# Mutating a nanobody against the flagellar export chaperone FliS

The target was the flagellar export chaperone FliS from Acidithiobacillales.

Target sequence: MAAVMNAVQAYRQVGQQGISSDRLVLMGLEGILEYLRRADLAIREKRIAEKAEAMDKAYQLTAHLLASVDHERGGEIATNLESLYRFVLEKLALANIFDDLDALASCRPVLEDLRDGWRGLLERS

Starting nanobody: QLQLVESGGGLVQAGGSMRLSCAASRNIRLYSVGWHRQAPGKQRELVAKILSVVTFYADSVKGRFTISRDNTKNTVYLQMNSLKVEDTAVYYCAAYHFLSDESYWGQGTQVTVSS

Computed backbone of the complex, before any changes:
Amino acid sequence: MAAVMNAVQAYRQVGQQGISSDRLVLMGLEGILEYLRRADLAIREKRIAEKAEAMDKAYQLTAHLLASVDHERGGEIATNLESLYRFVLEKLALANIFDDLDALASCRPVLEDLRDGWRGLLERS
Amino acid sequence: QLQLVESGGGLVQAGGSMRLSCAASRNIRLYSVGWHRQAPGKQRELVAKILSVVTFYADSVKGRFTISRDNTKNTVYLQMNSLKVEDTAVYYCAAYHFLSDESYWGQGTQVTVSS
């Protein structure tokens, strides 16, 4: 139980004072999901500027979470997180280049799984 | 505790197909689930892995094997096509939680590919 490493240890400490690293990750995941929703709507409504902003924000947040993973401390957890974030980045790029709503939609289950898993960890603490 | 039970192994001719199942004792949505195999005298190797909707394959099985999951049945499948004699091994299902250092292994199922 206490010996089981969890994802909190797999991220580099970011942001001090006021907001903990585990809360920042959750906020990041929730933010990405919201920008995915906005990007989907902007593509469907052909709102080019809104699409560009939502896609850029989703990409930046995802890239930040990926960069924050500490592979020396995270072991298998870090490897799995990297795989999931890289998948999302690849699909975001395809969605942005081709207005590919299917590629965009493929990101959602990954991020929902991460968000829900992360909430479960935080609720147990 | 997460318990994993493999099934579907057996004897098959080269060029044939077989589907392995890994039944989990509870929900596996938040687990990375992989199939590993160990041939006689060799080290255990990862064959395929599924994380959420993302899949990964060893080079030796790409294009021939397909991993999939059905979360409503708590089951992961390995579809093996175009089987070769060198695919002969004991196949193990393993699960690793996305966000904690928990791992679980099944007892294995034998796959034998005859020429």
């Amino acid at each position: 139980m206490a010996a089981v490493m969890n994802a909190v240890q797999a991220y580099r400490q970011v942001g001090q004072q006021g907001i903990s690293s585990d809360r920042l990750v959750l906020m990041g995941l929730e933010g990405i999901l919201e920008y995915l929703r906005r990007a989907d709507l902007a593509i469907r409504e052909k709102r080019i500027a809104e699409k560009a902003e939502a896609m850029d924000k989703a990409y930046q947040l995802t890239a930040h979470l990926l960069a924050s993973v500490d592979h020396e401390r995270g072991g298998e957890i870090a490897t799995n997180l990297e795989s999931l974030y890289r998948f999302v980045l690849e699909k975001l790029a395809l969605a942005n280049i081709f207005d590919d709503l299917d590629a965009l939609a493929s990101c959602r289950p990954v991020l929902e799984d991460l968000r829900d898993g992360w909430r479960g960890l935080l609720e147990r603490s | 505790q997460l318990q994993l039970v493999e099934s579907g192994g057996g004897l098959v001719q080269a060029g044939g197909s077989m589907r392995l199942s890994c039944a989990a004792s509870r929900n596996i949505r938040l687990y990375s689930v992989g199939w590993h195999r160990q041939a006689p005298g060799k080290q255990r190797e990862l064959v395929a892995k599924i994380l959420s909707v993302v899949t990964f394959y060893a080079d030796s099985v790409k294009g021939r094997f397909t991993i999939s999951r059905d979360n409503t049945k708590n089951t992961v499948y390995l579809q093996m096509n175009s089987l070769k004699v060198e695919d002969t091994a004991v196949y193990y299902c393993a699960a690793y939680h996305f966000l904690s250092d928990e791992s679980y292994w099944g007892q294995g199922t034998q796959v034998t590919v005859s020429s």

All structures and binding effects described here were predicted by computation, and none was measured.

## CDR1 and the CDR3 tip

The first candidate changed nanobody Arg29 to Thr and Ser100 to Ala. Arg29, in CDR1 (numbering is sequential along each chain), had formed salt bridges with FliS Asp113 and Asp116 and a hydrogen bond to the target's Glu112 backbone. Ser100, in CDR3, had rested against FliS Asn6. Predicted binding was greatly reduced, and no reliable pose emerged. Threonine is short and neutral, so losing the charge pairing was a plausible cause.

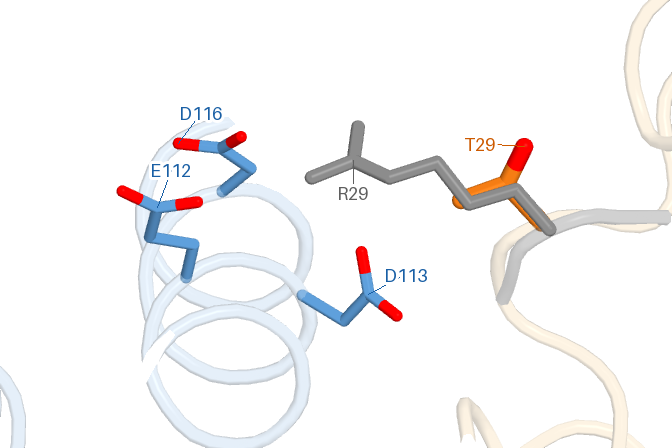
Arg29 to Thr near FliS Glu112, Asp113 and Asp116, with the old side chain gray, the new one orange and target residues blue. The close-ups each come from a single predicted structure, whose polar contacts are dashed; the text follows the consensus of the predictions, so the two can differ.

The next candidate combined Leu99 to Gln with Ser100 to Val. Leu99 had nestled among FliS Ala7, Gly117, Trp118 and Leu121, with a backbone hydrogen bond to that alanine, while Ser100 met target Asn6. The pair underperformed the start in silico. Its contacts were uncertain, but a polar amide probably suited this greasy patch less well than leucine.

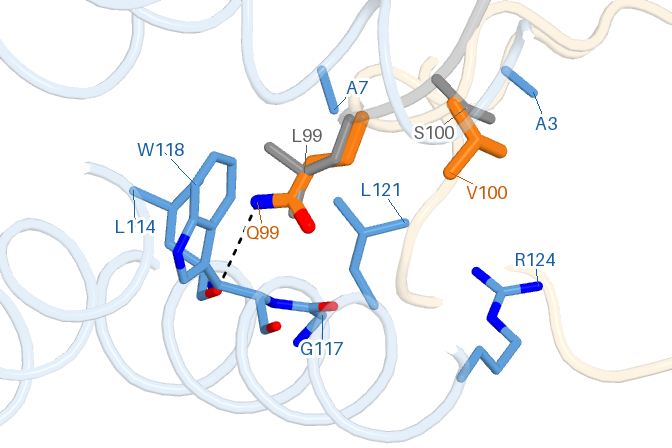
Leu99 to Gln and Ser100 to Val near FliS Ala7, Gly117, Trp118 and Leu121.

Ser32 to Asn came with Asp101 to Trp. Ser32 had grazed FliS Asn80, and Asp101 had lain against target Met5, their backbones hydrogen-bonded. Predicted binding was essentially unchanged, so the start remained the running best. Asn32 hydrogen-bonded to FliS Asn80, and Trp101 spread over target Met5, Asn6, Gly74 and Ile77. The added contacts brought no evident benefit.

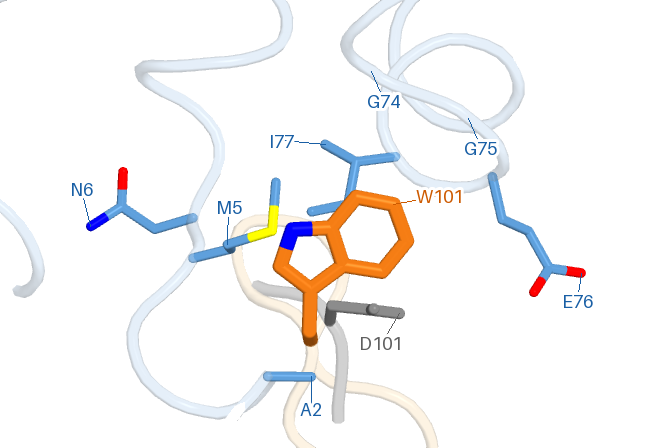
Asp101 to Trp beside FliS Met5, Asn6, Gly74 and Ile77.

Arg29 to Tyr and Leu99 to Val altered both the partner of the FliS aspartates and the residue lying on target Trp118 and Leu121. The predicted effect was strongly negative, with no dependable pose. Tyrosine lacks the positive charge and valine has less reach than leucine, so either could have contributed.

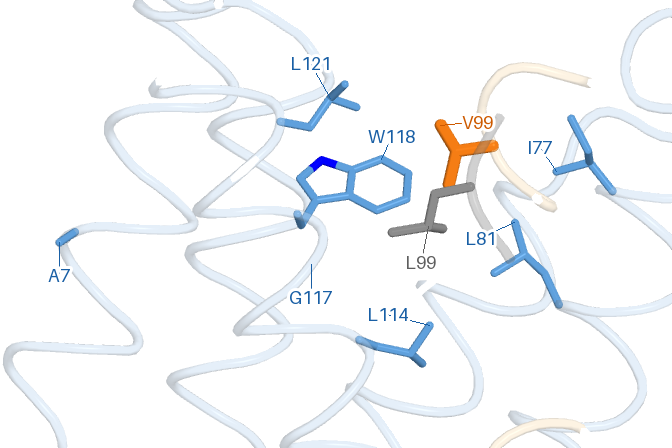
Leu99 to Val among FliS Ala7, Gly117, Trp118 and Leu121.

## Around the target's Asp113 and Asn80

Another candidate carried Leu30 to Ile and Ser52 to Asp. Leu30 had touched FliS Asp113 and Gly117, while Ser52, in CDR2, had met target Val110 and hydrogen-bonded to the same aspartate. Predicted binding was reduced. The complex could not be modelled reliably, but a new carboxylate beside FliS Asp113 would likely be repelled.

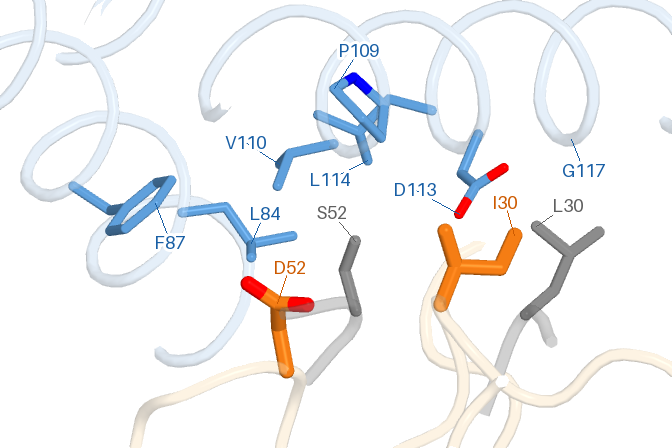
Ser52 to Asp and Leu30 to Ile near FliS Val110, Asp113 and Gly117.

Arg29 to Ile was then paired with Leu99 to Val, revisiting the salt bridges and the contact with FliS Trp118. This candidate underperformed the start by a wide margin in silico and had no trustworthy pose. Isoleucine cannot pair with an aspartate, although the recurring valine again left the blame unresolved.

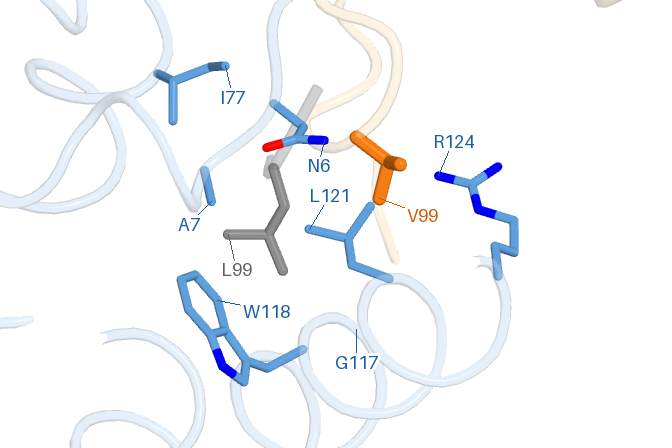
Leu99 to Val, overlaid on the earlier design's pose, near FliS Ala7, Trp118 and Leu121.

Lys49 to Tyr and Ser100 to Arg replaced a CDR2 hydrogen-bond donor to FliS Asn80 and the small neighbor of target Asn6. Predicted binding was sharply reduced. No clear arrangement emerged, and crowding by either bulkier side chain was one possible explanation.

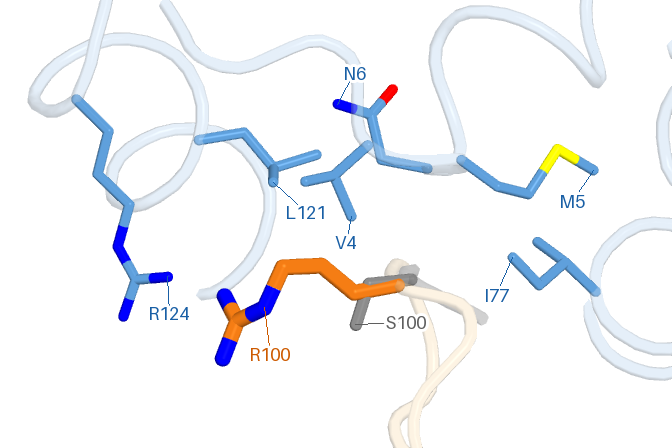
Ser100 to Arg near FliS Met5, Asn6, Leu121 and Arg124.

Next came Arg29 to Lys with Leu51 to Phe. The arginine had bridged FliS Asp113 and Asp116, and Leu51 had sat against target Asn80 and Leu84. The predicted effect was strongly negative, and the pose was uncertain. Keeping the charge was not enough in this pairing: lysine may have missed arginine's broad hydrogen-bonding group, or the phenyl ring may have been too large.

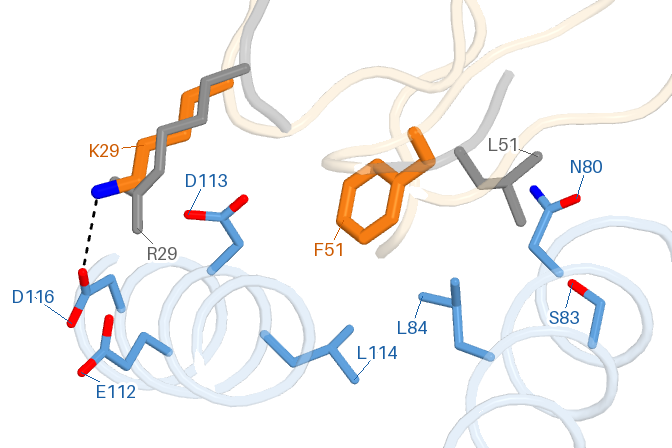
Arg29 to Lys and Leu51 to Phe with FliS Asn80, Leu84, Asp113 and Asp116.

Leu51 to Val, at the same contact with FliS Asn80 and Leu84, was tried with Glu102 to Leu, at a CDR3 position lacking a steady partner. The candidate underperformed the start in silico. Without a reliable pose, contacts could not explain why.

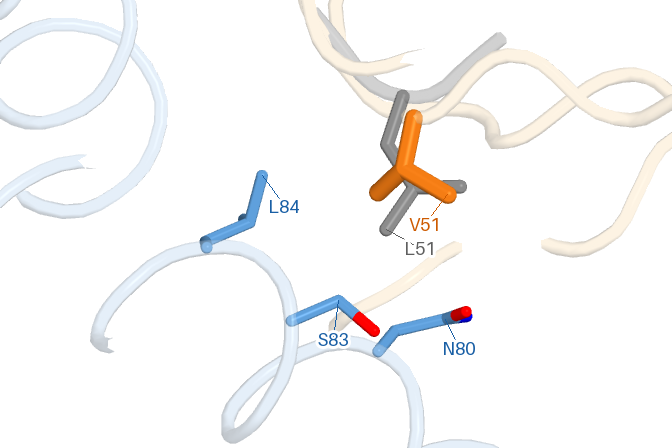
Leu51 to Val beside FliS Asn80, Ser83 and Leu84.

## CDR3 and its neighbors

Ser32 to Val and Asp101 to Thr returned to the light touch on FliS Asn80 and the backbone bond with target Met5. Predicted binding was improved, and this candidate became the running best. Val32 still only brushed FliS Asn80, while Thr101 lay against target Ile77. Nanobody Tyr96 gained a hydrogen bond to FliS Glu76, and Phe98 gained a backbone hydrogen bond to target Asn80 and contact with target Leu81.

In exchange, Lys49 lost its hydrogen bond, Arg29 its close packing against FliS Asp113, and Val53 its contact with target Pro109. The two β-branched residues may have helped CDR3 settle differently, though neither could be credited alone.

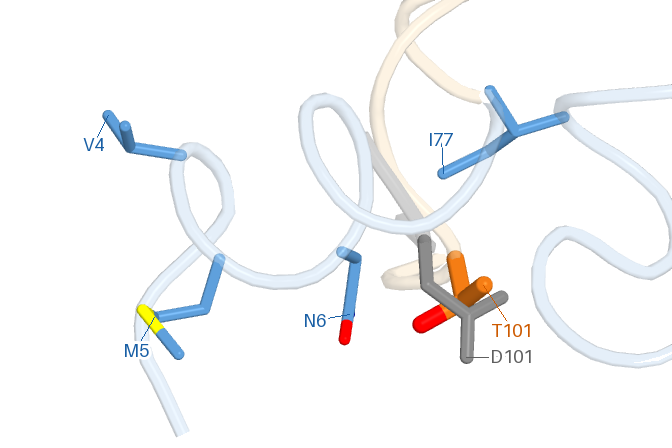
Asp101 to Thr near FliS Met5, Asn6 and Ile77.

On that background, His97 to Ser was combined with Phe98 to Ile. His97 had only skimmed FliS Gly117, whereas Phe98 had pressed against target Leu81, Asp113, Leu114 and Gly117. The predicted effect was strongly negative, leaving no credible pose. Isoleucine probably could not fill the space that the flat ring occupied, and the histidine may also have supported the loop.

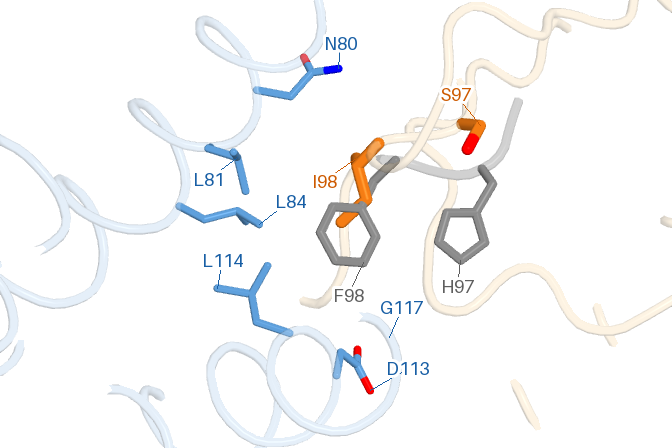
Phe98 to Ile and His97 to Ser near FliS Leu81, Asp113, Leu114 and Gly117.

## CDR2 and the surrounding contacts

Lys49 to Pro accompanied Leu51 to Ile. Lys49 by then only grazed FliS Glu76 and Asn80, and Leu51 still met target Asn80 and Leu84. The pair heavily underperformed the running best in silico and could not be placed reliably. Proline removes a backbone hydrogen-bond donor and may have distorted the strand entering CDR2.

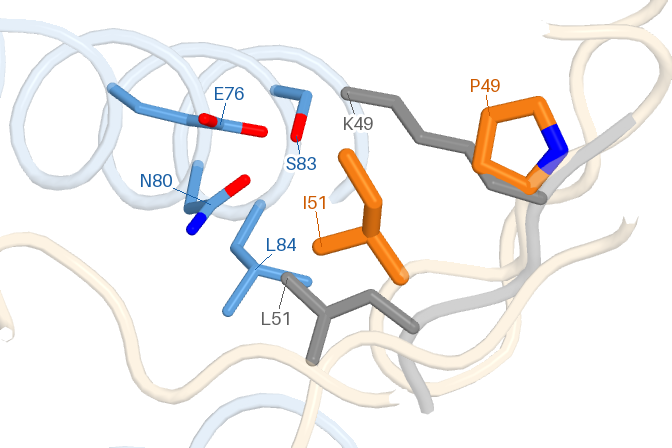
Leu51 to Ile and Lys49 to Pro, overlaid on the earlier design's pose, near FliS Glu76, Asn80 and Leu84.

Val53 to Thr and Phe56 to Asn followed. Val53 had leaned on FliS Phe87, while Phe56 had no persistent contact in the running best. The predicted effect was positive, and both mutations were carried forward. Thr53 lightly touched FliS Phe87, Pro109 and Val110, and Asn56 found no steady partner. These contacts did not explain the gain, although polar groups may have suited partly exposed positions.

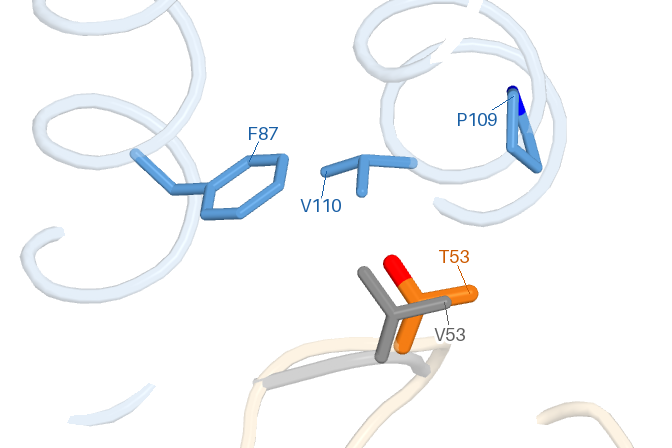
Val53 to Thr beside FliS Phe87, Pro109 and Val110.

Thr53 to Tyr and Thr101 to Gln changed two lightly engaged residues, one near FliS Phe87, Pro109 and Val110 and the other by then near target Asn6. Predicted binding was greatly reduced. Tyr53 lay on FliS Phe87, Gln101 hydrogen-bonded to target Asn6, and nanobody Arg29 and Phe98 gained packing. However, Arg29 lost its salt bridge to FliS Asp116, and Ser52 lost its hydrogen bond and packing with target Asp113. The larger side chains may have shifted the nanobody away from those polar partners.

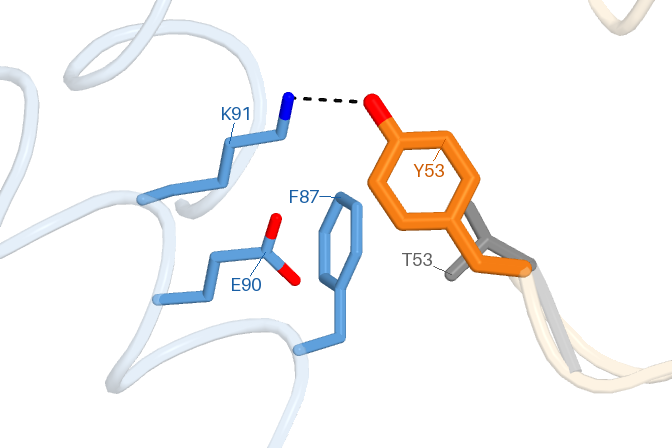
Thr53 to Tyr near FliS Phe87, Glu90 and Lys91, with the old binder overlaid on the new pose.

Tyr31 to Asp was tested with Thr101 to Asp. Tyr31 had made no lasting target contact, and Thr101 had just reached FliS Asn6. In silico, the candidate greatly underperformed the running best, with no dependable pose. Added negative charge may have been unfavorable near an acidic surface, or Tyr31 may have helped shape CDR1.

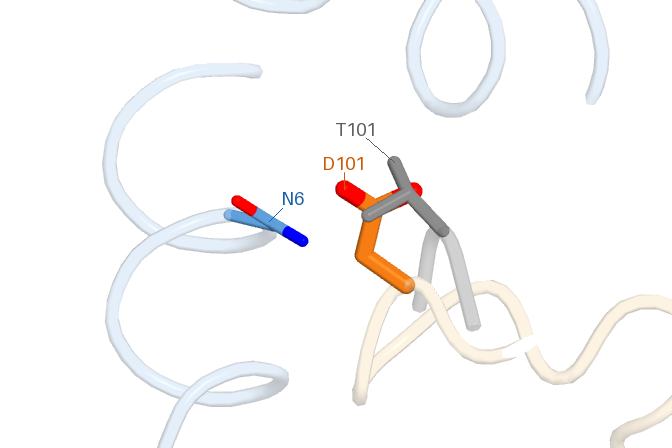
Thr101 to Asp near FliS Asn6, overlaid on the earlier design's pose.

Leu51 to Val reappeared, this time with Tyr96 to Ser. Leu51 had contacted FliS Asn80 and Leu84, and Tyr96 had rested on and hydrogen-bonded to target Glu76. This candidate outperformed the running best in silico and replaced it. Val51 kept the FliS Leu84 contact, Ser96 had no steady partner, and Lys49 regained its hydrogen bond to target Asn80. Smaller side chains may have made room for the lysine. Since Val51 had also appeared in an underperforming pair, its companion mutation or the background apparently mattered.

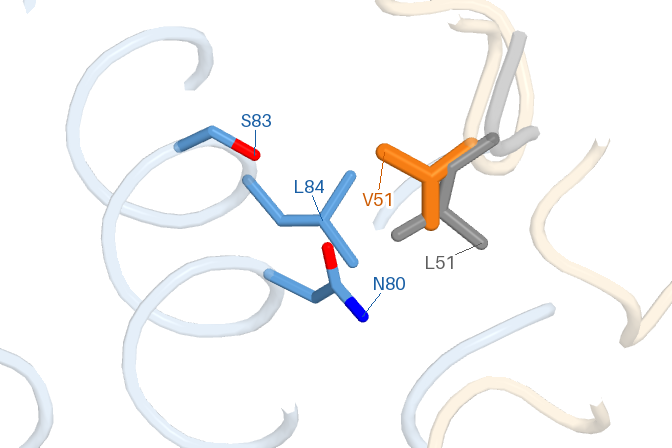
Leu51 to Val with FliS Asn80, Ser83 and Leu84.

Lys49 to Ser and Phe98 to Asn changed the donor to FliS Asn80 and the ring against target Leu81, Asp113, Leu114 and Gly117. The predicted effect was strongly negative, and no reliable complex emerged. Asparagine was probably a poor match for the leucines, and serine lacked lysine's reach.

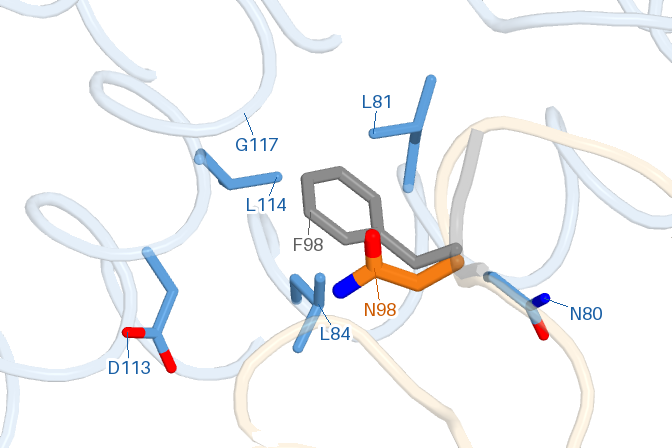
Phe98 to Asn among FliS Leu81, Asp113, Leu114 and Gly117.

Val51 to Ile and Thr53 to Val altered residues then resting on FliS Leu84 and Pro109, respectively. Predicted binding was about the same, so the running best stayed. Ile51 reached FliS Asn80 and Leu84, Val53 met target Phe87, and the Phe98 backbone bonded to target Asn80. Meanwhile, Lys49 lost its hydrogen bond and Leu30 its contact with FliS Gly117, so gains and losses may have cancelled.

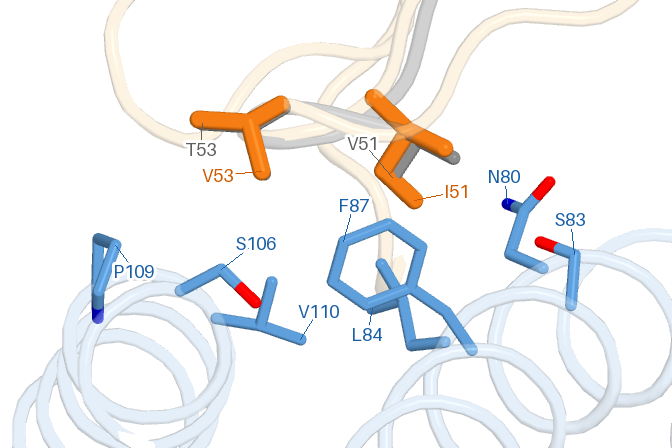
Val51 to Ile and Thr53 to Val near FliS Asn80, Leu84, Phe87 and Pro109.

## The whole interface

The best design carried Ser32 to Val, Leu51 to Val, Val53 to Thr, Phe56 to Asn, Tyr96 to Ser and Asp101 to Thr. It far outperformed the start in silico, with a confidently modelled interface.

Final nanobody: QLQLVESGGGLVQAGGSMRLSCAASRNIRLYVVGWHRQAPGKQRELVAKIVSTVTNYADSVKGRFTISRDNTKNTVYLQMNSLKVEDTAVYYCAASHFLSTESYWGQGTQVTVSS

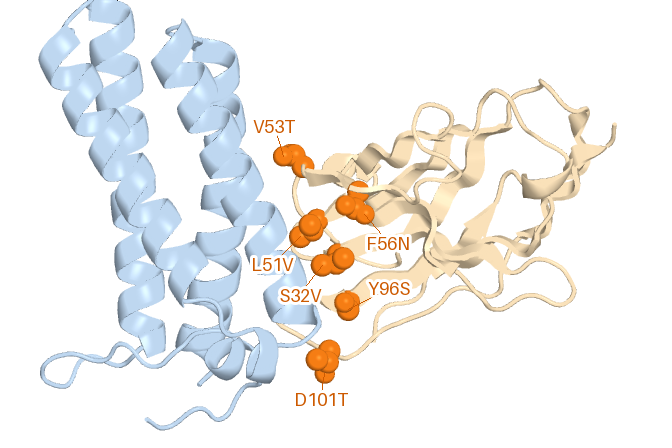
The final complex, with FliS pale blue, the nanobody pale orange and side chains that differ from the start as orange spheres.

Because mutations came in pairs, single-position preferences remain inferences. The predictions favored a hydrophobic CDR3 center, with aromatic Phe98 against FliS Leu81 and Leu114, and Leu99 against target Trp118 and Leu121. Beside it, they favored Arg29 pairing with FliS Asp113 and Asp116, and Leu30 and a small, neutral Ser52 meeting the first of those aspartates. Elsewhere in CDR2, they favored Lys49 near FliS Asn80, an aliphatic residue at 51 on target Leu84 and a compact one at 53. Val54, never varied, covered FliS Leu84 and Phe87.

The predictions disfavored replacing Arg29 or Lys49, shrinking positions 98 and 99 or making them polar, putting aromatic rings at 51 or 53, and adding aspartates near this acidic face. At the edges, the favored combinations used modest, uncharged side chains, and extra contact alone did not improve predicted binding.